The surface covered by the nanobody was a patch of strands and loops on the GRAM domain-containing protein from Shewanella. A greasy, proline-rich loop lay beside a glycine-methionine turn, and basic and aromatic side chains lined the neighboring strands. Structures and outcomes alike were computed, not measured: each judgment on binding reflects how well a structure prediction model rated the interface.

Target sequence: MATEYIRSTHAIVHKGMARADGRLTLTEEALCFEPLNKGFGLGPYRLPLGDIIKVETYSLPPFIPEGIKVSLSDGSYRRFVMMDAQGWARLLQETLGA

Starting nanobody sequence: EVQLQASGGGLVQAGGSLRLSCAASGSNSFILGWAWYRQSPGKERELVAKSYIGKTSYADSVKGRFTISNDAAKNTVDLQMNSLKPEDTAVYYCNALVTYYVDGEEYDESVWGQGTQVTVSS

Computed backbone of the complex, before any changes:
Amino acid sequence: MATEYIRSTHAIVHKGMARADGRLTLTEEALCFEPLNKGFGLGPYRLPLGDIIKVETYSLPPFIPEGIKVSLSDGSYRRFVMMDAQGWARLLQETLGA
Amino acid sequence: EVQLQASGGGLVQAGGSLRLSCAASGSNSFILGWAWYRQSPGKERELVAKSYIGKTSYADSVKGRFTISNDAAKNTVDLQMNSLKPEDTAVYYCNALVTYYVDGEEYDESVWGQGTQVTVSS
């Protein structure tokens, strides 16, 4: 009855030029982002695992810290910046392969 | 494609000043950030100054002596370098975070300019 999750972290979502802090949570069914401040209009987002076709790390030093880029089957993508982006990318890649 | 052209390098006596400038040319893009790097022979390239989303930062070795500033209307960034020391001798490179849109999707790109030599004599 409590929501089960695999991993959760503080993250910053990037959409267009906009950025927002929130919480990124991986469950067995989806990757979910809950913004800390709903007033920015960024999120919440729910990315079903079945819609995710690729996860890769990315960064553009010195401006954009290391994060992940999550590509979706409709041709769109989401970018999240968090601690241990490489571990997150590996976890997501393993979860999608299962 | 965005191209960066750096200029303003040269030979200067210790204690002197130089102003480096970097201009961006190209179509349909937005520059969200600027950086200056430098590289001395046999050493790794190091970040000297950054301006990104209204915030500036500097390497400890140049704080108080160097100032980064940009002109959004001209798509330029400058590095004012005062109280120069022989240790500041390096090739200086500008770098920009360029953002553009294709079919409503954002693309970010890190673009580098050619280096400009700064030599500070004793």

Residues are numbered sequentially along each chain. In the starting model, the binder's Leu97, in the third binding loop (CDR3), packed on the target's Leu60, Phe63 and Ile64. Ala35 (CDR1) and Lys50 (CDR2) met Pro62 and Phe63, Tyr52 (CDR2) met Phe63, and framework residues Tyr37 and Leu47 met Pro62. Leu32 (CDR1) covered Met17. Glu106 (CDR3) reached Gly16 and Tyr77, while Asp108 sat near Arg79.

Step 1: Asp108Tyr

Asp108, in CDR3, packed on the target's Leu60 and Ile64 and formed a salt bridge with Arg79. With tyrosine there, predicted affinity increased, and the mutation was carried forward. Tyr108 gave up the salt bridge but still packed on all three residues, and its side chain hydrogen-bonded to the backbone of Gly16. The larger aromatic surface probably repaid the lost charge pair.

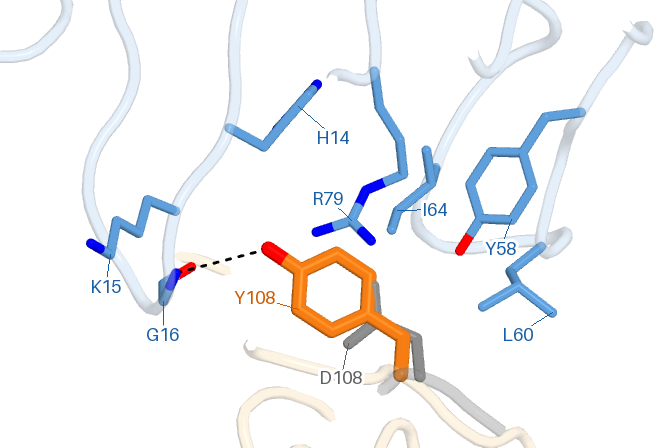
Asp108Tyr, with the old side chain gray, the new one orange and target residues, including Gly16, Leu60, Ile64 and Arg79, blue. Dashes in these pictures mark polar contacts in a single prediction; some don't hold up in repeat predictions, and the text doesn't count them.

Step 2: Lys50Glu

Lys50, in CDR2, packed on the target's Pro62 and Phe63, and its side chain hydrogen-bonded to the backbone of Pro62. Glutamate at this position was strongly disfavored by the calculation, so lysine stayed. The model no longer placed the binder with confidence. Reversing the charge probably cost the bond to Pro62.

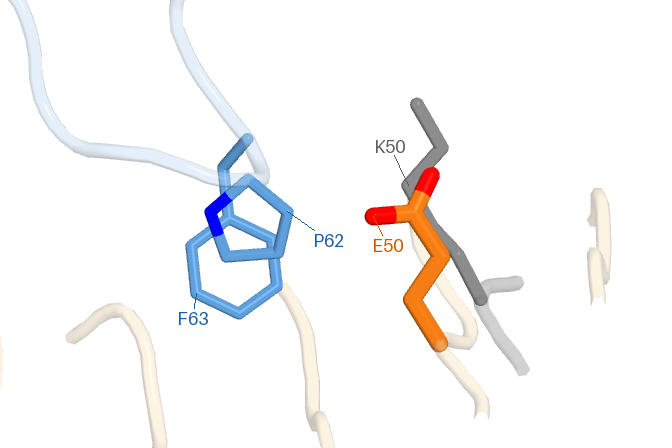
Lys50Glu beside the target's Pro62 and Phe63.

Step 3: Gly33Trp/Tyr52Ile

Gly33, in CDR1, only grazed the target's Phe63, whereas Tyr52, in CDR2, packed against it. Changed together, they left a design far inferior by the score, and neither mutation was kept. No reliable placement emerged. Tryptophan's bulk and the loss of Tyr52's aromatic ring are both plausible causes, but the pair cannot be separated.

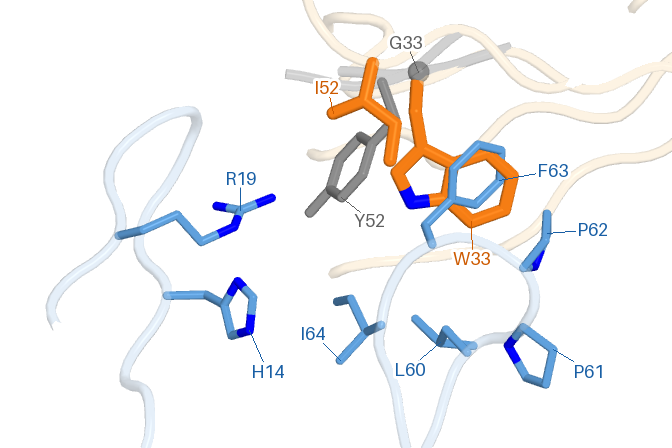
Gly33Trp and Tyr52Ile laid onto the earlier design's pose, near the target's Pro62 and Phe63.

Step 4: Trp34Lys/Ala35Met/Ile53Glu/Tyr108Leu

Trp34 made slight contact with the target's Phe63, and Ala35 packed on Pro62 and Phe63. Ile53, in CDR2, lay on Met17 and Arg19, and Tyr108 held Gly16, Leu60, Ile64 and Arg79. The four mutations together scored far below the best design so far and were dropped. The predicted complex lost its definition, so there were no new contacts to show which change mattered most.

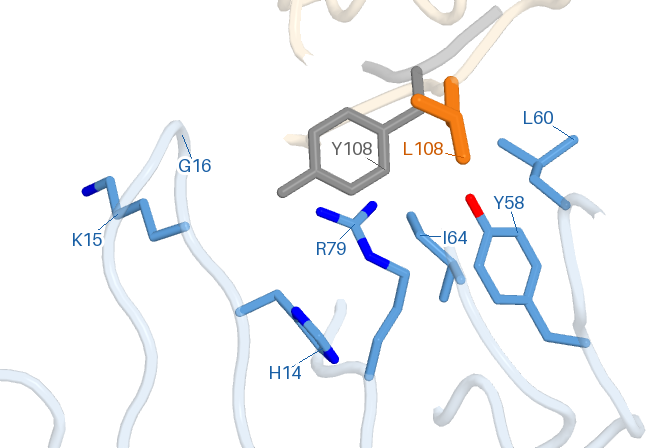
Tyr108Leu laid onto the earlier design's pose, near the target's Gly16, Leu60, Ile64 and Arg79.

Step 5: Tyr52Trp/Tyr107Ile

Tyr52 packed on the target's Phe63, and Tyr107, in CDR3, on Tyr77. With both replaced, the modelled interaction got much weaker, and the two tyrosines were retained. Again the binder had no dependable position. Tyr107Ile removed an aromatic ring facing Tyr77, while Tyr52Trp kept one but made it larger; the result does not say which change did the damage.

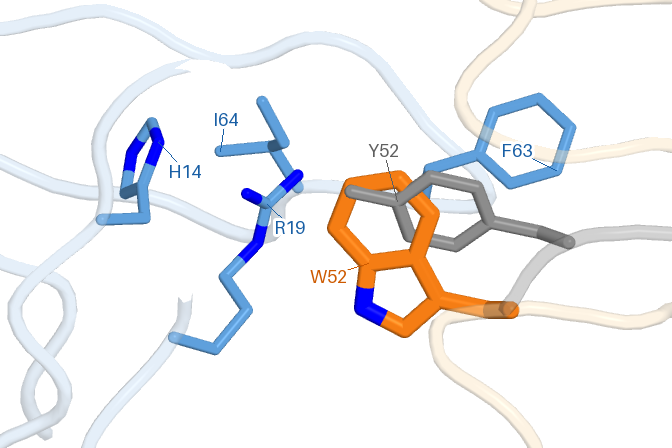
Tyr52Trp near the target's Phe63 and Ile64.

Step 6: Ile53Ala/Tyr108Asp

Ile53 covered the target's Met17 and Arg19; Tyr108 bonded to the Gly16 backbone and packed on Leu60, Ile64 and Arg79. This pair was inferior by the score, and the best design so far stood. Ala53 merely brushed Arg19, and Asp108 kept only a salt bridge with Arg79. Both new side chains are smaller, which probably left less of the surface covered.

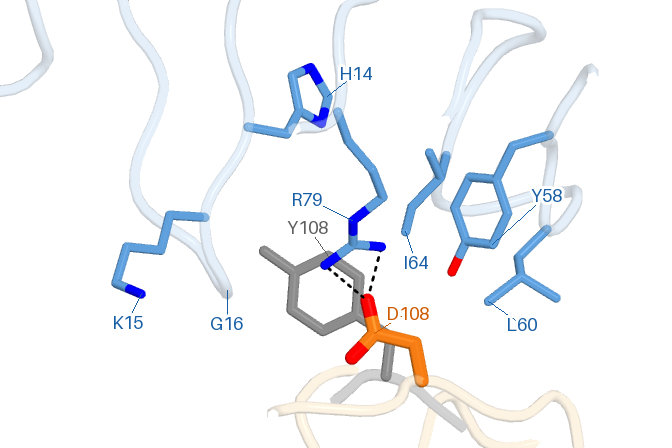
Tyr108Asp near the target's Gly16, Leu60, Ile64 and Arg79.

Step 7: Leu32Ile/Tyr107Arg

Leu32 packed on the target's Gly16 and Met17, and Tyr107 on Tyr77. Predicted affinity decreased with the double change, which was not adopted. Ile32 still held Met17, but Arg107 came close to the target's Lys69, and Glu106 lost its salt bridge with Arg79. Repulsion between the two positive charges may have contributed, though Leu32Ile cannot be excluded.

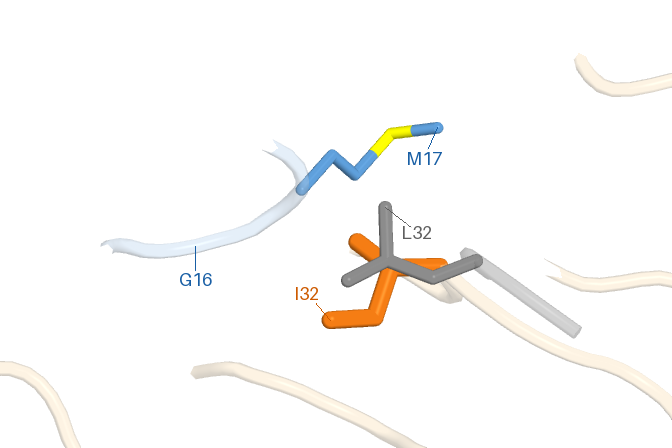
Leu32Ile near the target's Gly16 and Met17.

Step 8: Gly33Asn

Gly33 had only marginal contact with the target's Phe63. Asparagine, tested alone, was heavily disfavored by the calculation, and glycine remained. The prediction did not settle on a trustworthy pose. Since so little contact was at stake, the likely trouble was the added side chain itself, in a spot that had none.

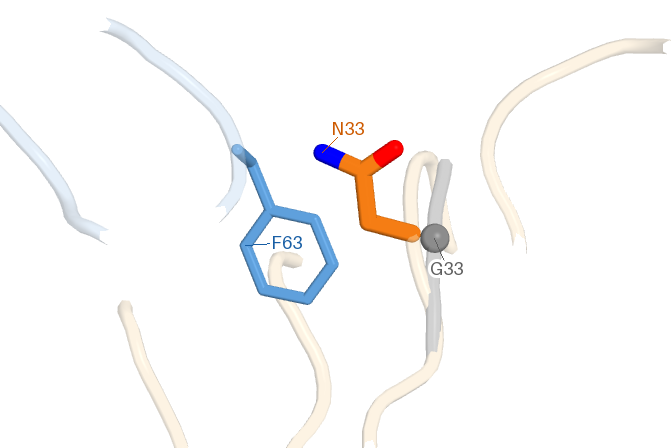
Gly33Asn laid onto the earlier design's pose, near the target's Phe63.

Step 9: Gly33Ser/Tyr108Phe

Here Gly33, lightly touching the target's Phe63, became serine, while Tyr108, bonded to the Gly16 backbone, lost its hydroxyl group. The combination scored well below the best design so far and was set aside. The binder's placement was once more uncertain. Phenylalanine cannot make tyrosine's hydroxyl bond, but Gly33Ser may have been enough by itself.

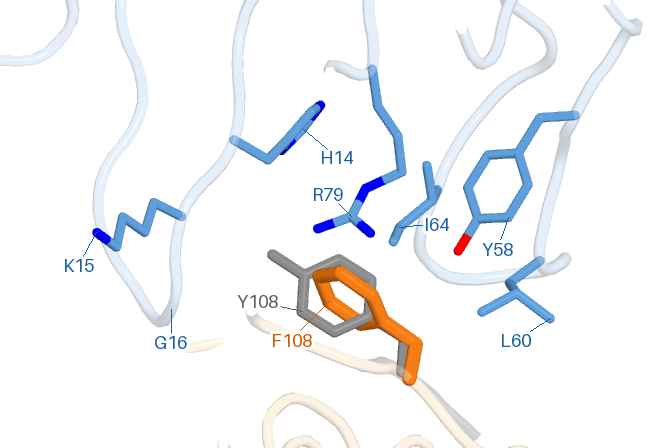
Tyr108Phe laid onto the earlier design's pose, near the target's Gly16, Leu60, Ile64 and Arg79.

Step 10: Ile53Leu

Ile53 packed on the target's Met17 and Arg19. Leucine left the predicted affinity essentially unchanged, so isoleucine stayed in place. Leu53 kept Met17 and let go of Arg19. The two side chains are alike in size and greasiness, which probably explains the even result.

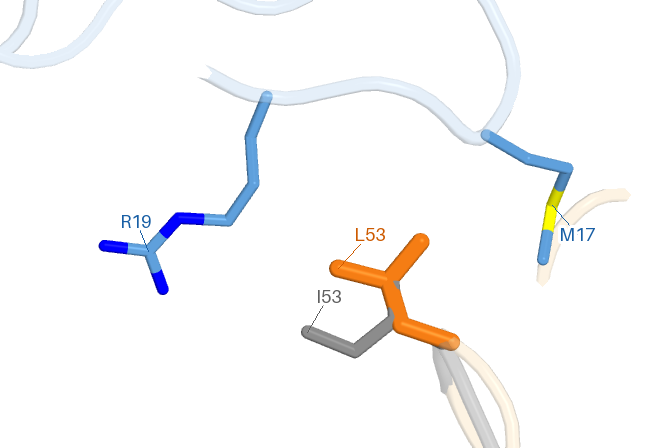
Ile53Leu near the target's Met17 and Arg19.

Step 11: Lys50Asp

Lys50 was tested again, still packed on the target's Pro62 and Phe63 and bonded to the Pro62 backbone. Aspartate made the modelled interaction much weaker, and lysine was kept. Asp50 retained contact with Pro62 alone, and Glu106 lost its salt bridge with Arg79. A short, negative side chain probably could not replace lysine's reach and charge.

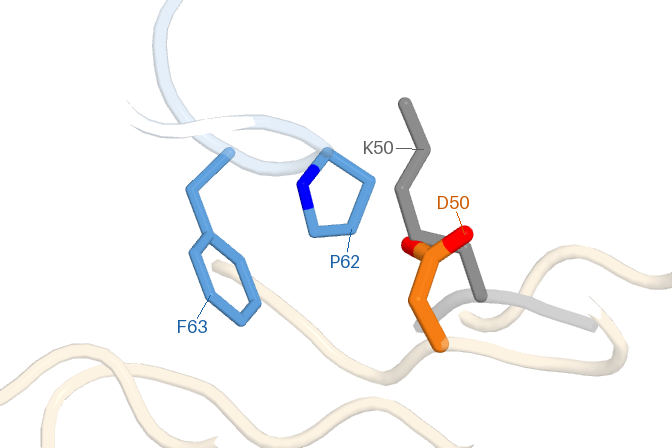
Lys50Asp beside the target's Pro62 and Phe63.

Step 12: Glu106Asp/Ser110Thr

Glu106 packed on the target's Lys15, formed a salt bridge with Arg79, and hydrogen-bonded to the Gly16 backbone through its side chain and to Tyr77 through its own backbone. Ser110, also in CDR3, barely reached Leu60. The pair was far superior by the score, and both mutations were carried forward. Asp106 now formed its salt bridge with Lys15, kept the Gly16 bond, and added a backbone bond to Arg79; Thr110 packed on Leu60 and Phe63. The shorter acid and threonine's extra methyl may both have helped, but their shares are unknown.

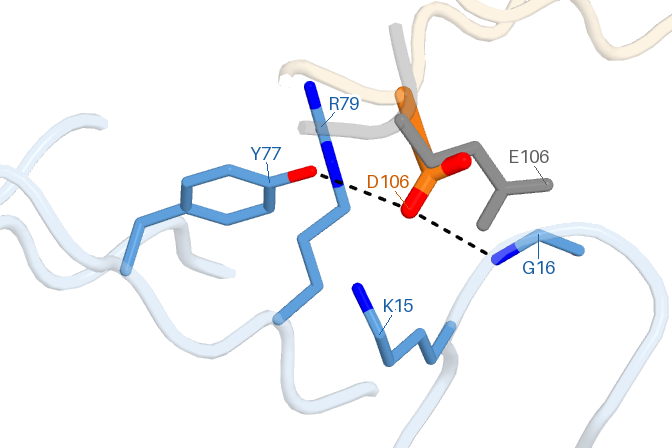
Glu106Asp near the target's Lys15, Gly16, Tyr77 and Arg79.

Step 13: Phe30Asp

Phe30, in CDR1, packed on the target's Met17. Swapping this aromatic for an acid scored level with the best design so far, and the mutation was not carried forward. Asp30 still touched Met17, and Thr99 joined it there, while Asp106 lost its backbone bond to Arg79. The ring was apparently not essential at this spot.

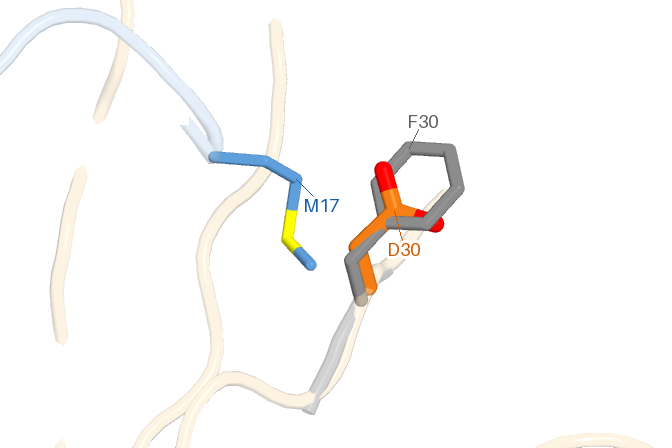
Phe30Asp near the target's Met17.

Step 14: Phe30Asp/Ile53Tyr/Thr99Val/Glu105Asp

Phe30 lay on the target's Met17 and Ile53 on Arg19. Thr99, in CDR3, skimmed Gly16 and Met17, and Glu105 packed on Tyr77 and paired with Lys69. The set of four was favored by the calculation, and all were carried forward. Tyr53 packed on Met17 and Arg19, and its side chain bonded to the Met17 backbone; Val99 packed on Gly16; Asp105 kept Tyr77 but lost Lys69. Tyrosine's larger, hydroxyl-bearing side chain is a likely contributor, not an isolated one.

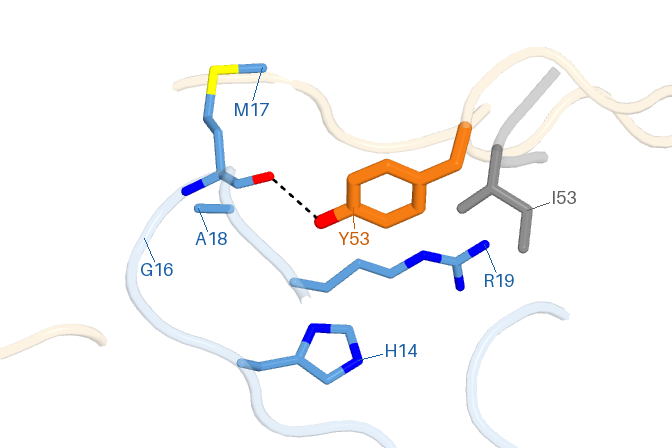
Ile53Tyr near the target's Gly16, Met17 and Arg19.

Step 15: Leu97Ala/Asp105Glu

Leu97 packed on the target's Leu60, Phe63 and Ile64, and Asp105 on Tyr77. Predicted affinity decreased when both changed, so neither was kept. Ala97 lost Ile64, while Glu105 still met Tyr77. The smaller greasy side chain at 97 is a reasonable suspect, though the return to glutamate came with it.

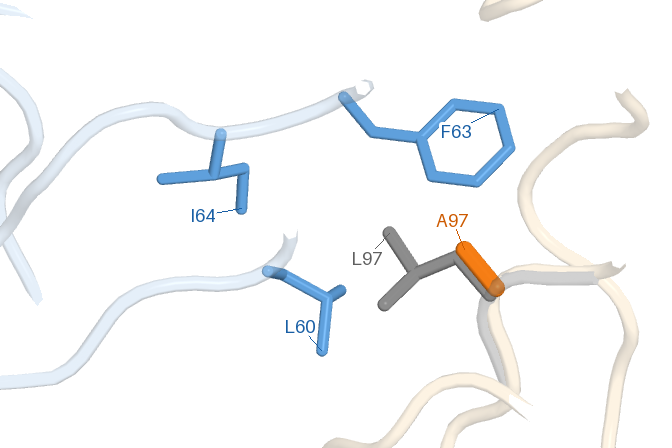
Leu97Ala near the target's Leu60, Phe63 and Ile64.

Step 16: Tyr101Trp

Tyr101, in CDR3, packed on the target's Gly16. Tryptophan was neither favored nor disfavored by the calculation, and tyrosine stayed. Trp101 covered Lys15 as well as Gly16, and Val99 gained Met17. Either large aromatic seemed to serve here; the added contacts brought no predicted benefit.

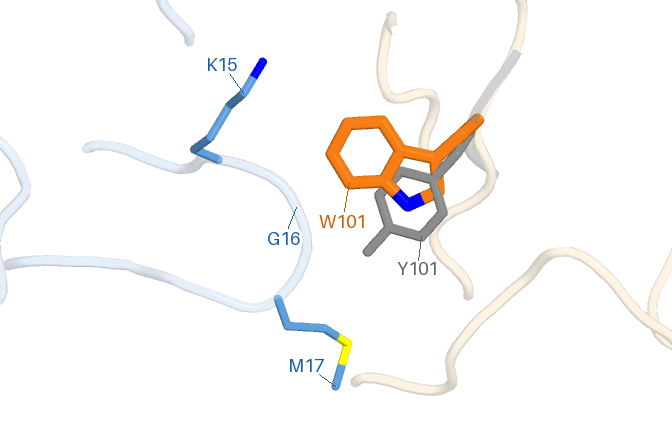
Tyr101Trp near the target's Lys15, Gly16 and Met17.

Step 17: Ile31Val/Tyr53Phe/Asp105Phe/Tyr108Arg

Ile31 hardly met the target's Met17. Tyr53 packed on Met17 and Arg19 and bonded to the Met17 backbone, Asp105 lay on Tyr77, and Tyr108 packed on Arg79 and bonded to the Gly16 backbone. The four changes together were far inferior by the score and were discarded. Phe53 kept only Arg19, Phe105 found no lasting partner, and Arg108 kept the Gly16 bond but sat close to Arg79. That clash of like charges probably hurt, alongside the other losses.

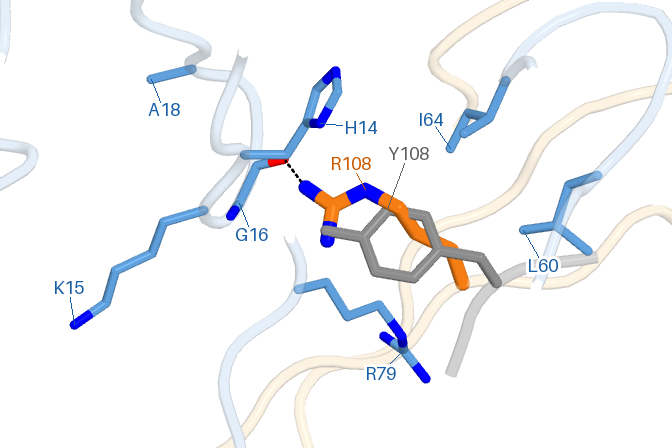
Tyr108Arg near the target's His14, Gly16 and Arg79.

Step 18: Tyr108Gln

Tyr108 packed on the target's Arg79 and bonded to the Gly16 backbone. Glutamine alone sharply lowered the predicted affinity, and tyrosine was retained. Gln108 still packed on Arg79, but the Gly16 bond vanished, as did Tyr101's contact with Gly16. A polar side chain without an aromatic ring was probably a poor substitute.

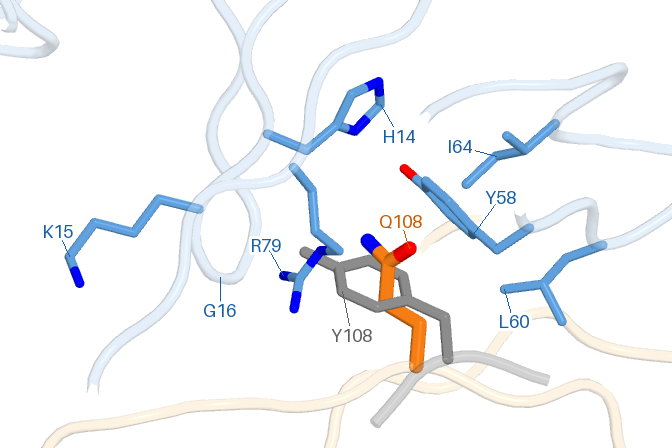
Tyr108Gln near the target's Gly16, Leu60, Ile64 and Arg79.

The best design overall was the one from step 14, carrying Phe30Asp, Ile53Tyr, Thr99Val, Glu105Asp, Glu106Asp, Asp108Tyr and Ser110Thr. It scored far above the starting nanobody, with a confidently predicted interface.

Final nanobody sequence: EVQLQASGGGLVQAGGSLRLSCAASGSNSDILGWAWYRQSPGKERELVAKSYYGKTSYADSVKGRFTISNDAAKNTVDLQMNSLKPEDTAVYYCNALVVYYVDGDDYYETVWGQGTQVTVSS

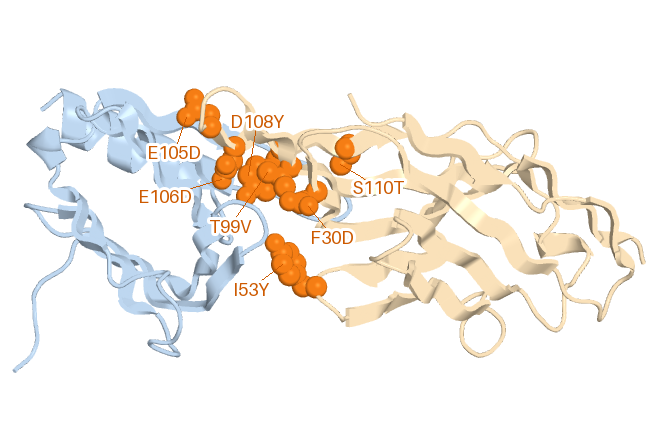
The whole final complex, with the target pale blue, the binder pale orange and the side chains that differ from the start as orange spheres.

What this target wants from a binder

The predictions favor a positive side chain at binder position 50, where lysine meets the target's Pro62 and Phe63; both acids fared far worse. Position 33 is best left as glycine: asparagine failed alone, and tryptophan and serine failed in company. Position 108 calls for tyrosine, which beat aspartate and glutamine in single changes. Leucine, phenylalanine and arginine also did badly there, but always with other mutations.

Near the target's Lys15, Gly16 and Tyr77, aspartate at 106 is favored together with threonine at 110, as a pair. At 53, isoleucine and leucine were equivalent; tyrosine arrived in a better set, so its advantage is likely but unproven. Leucine at 97 and tyrosines at 52 and 107 appear worth keeping for the greasy and aromatic surface, though every test of them was a combination. Positions 30 and 101 are more forgiving: aspartate matched phenylalanine at 30, and tryptophan matched tyrosine at 101.

The things to avoid are acids at 50, any side chain at 33, and, more tentatively, added positive charge beside the target's Lys69 and Arg79.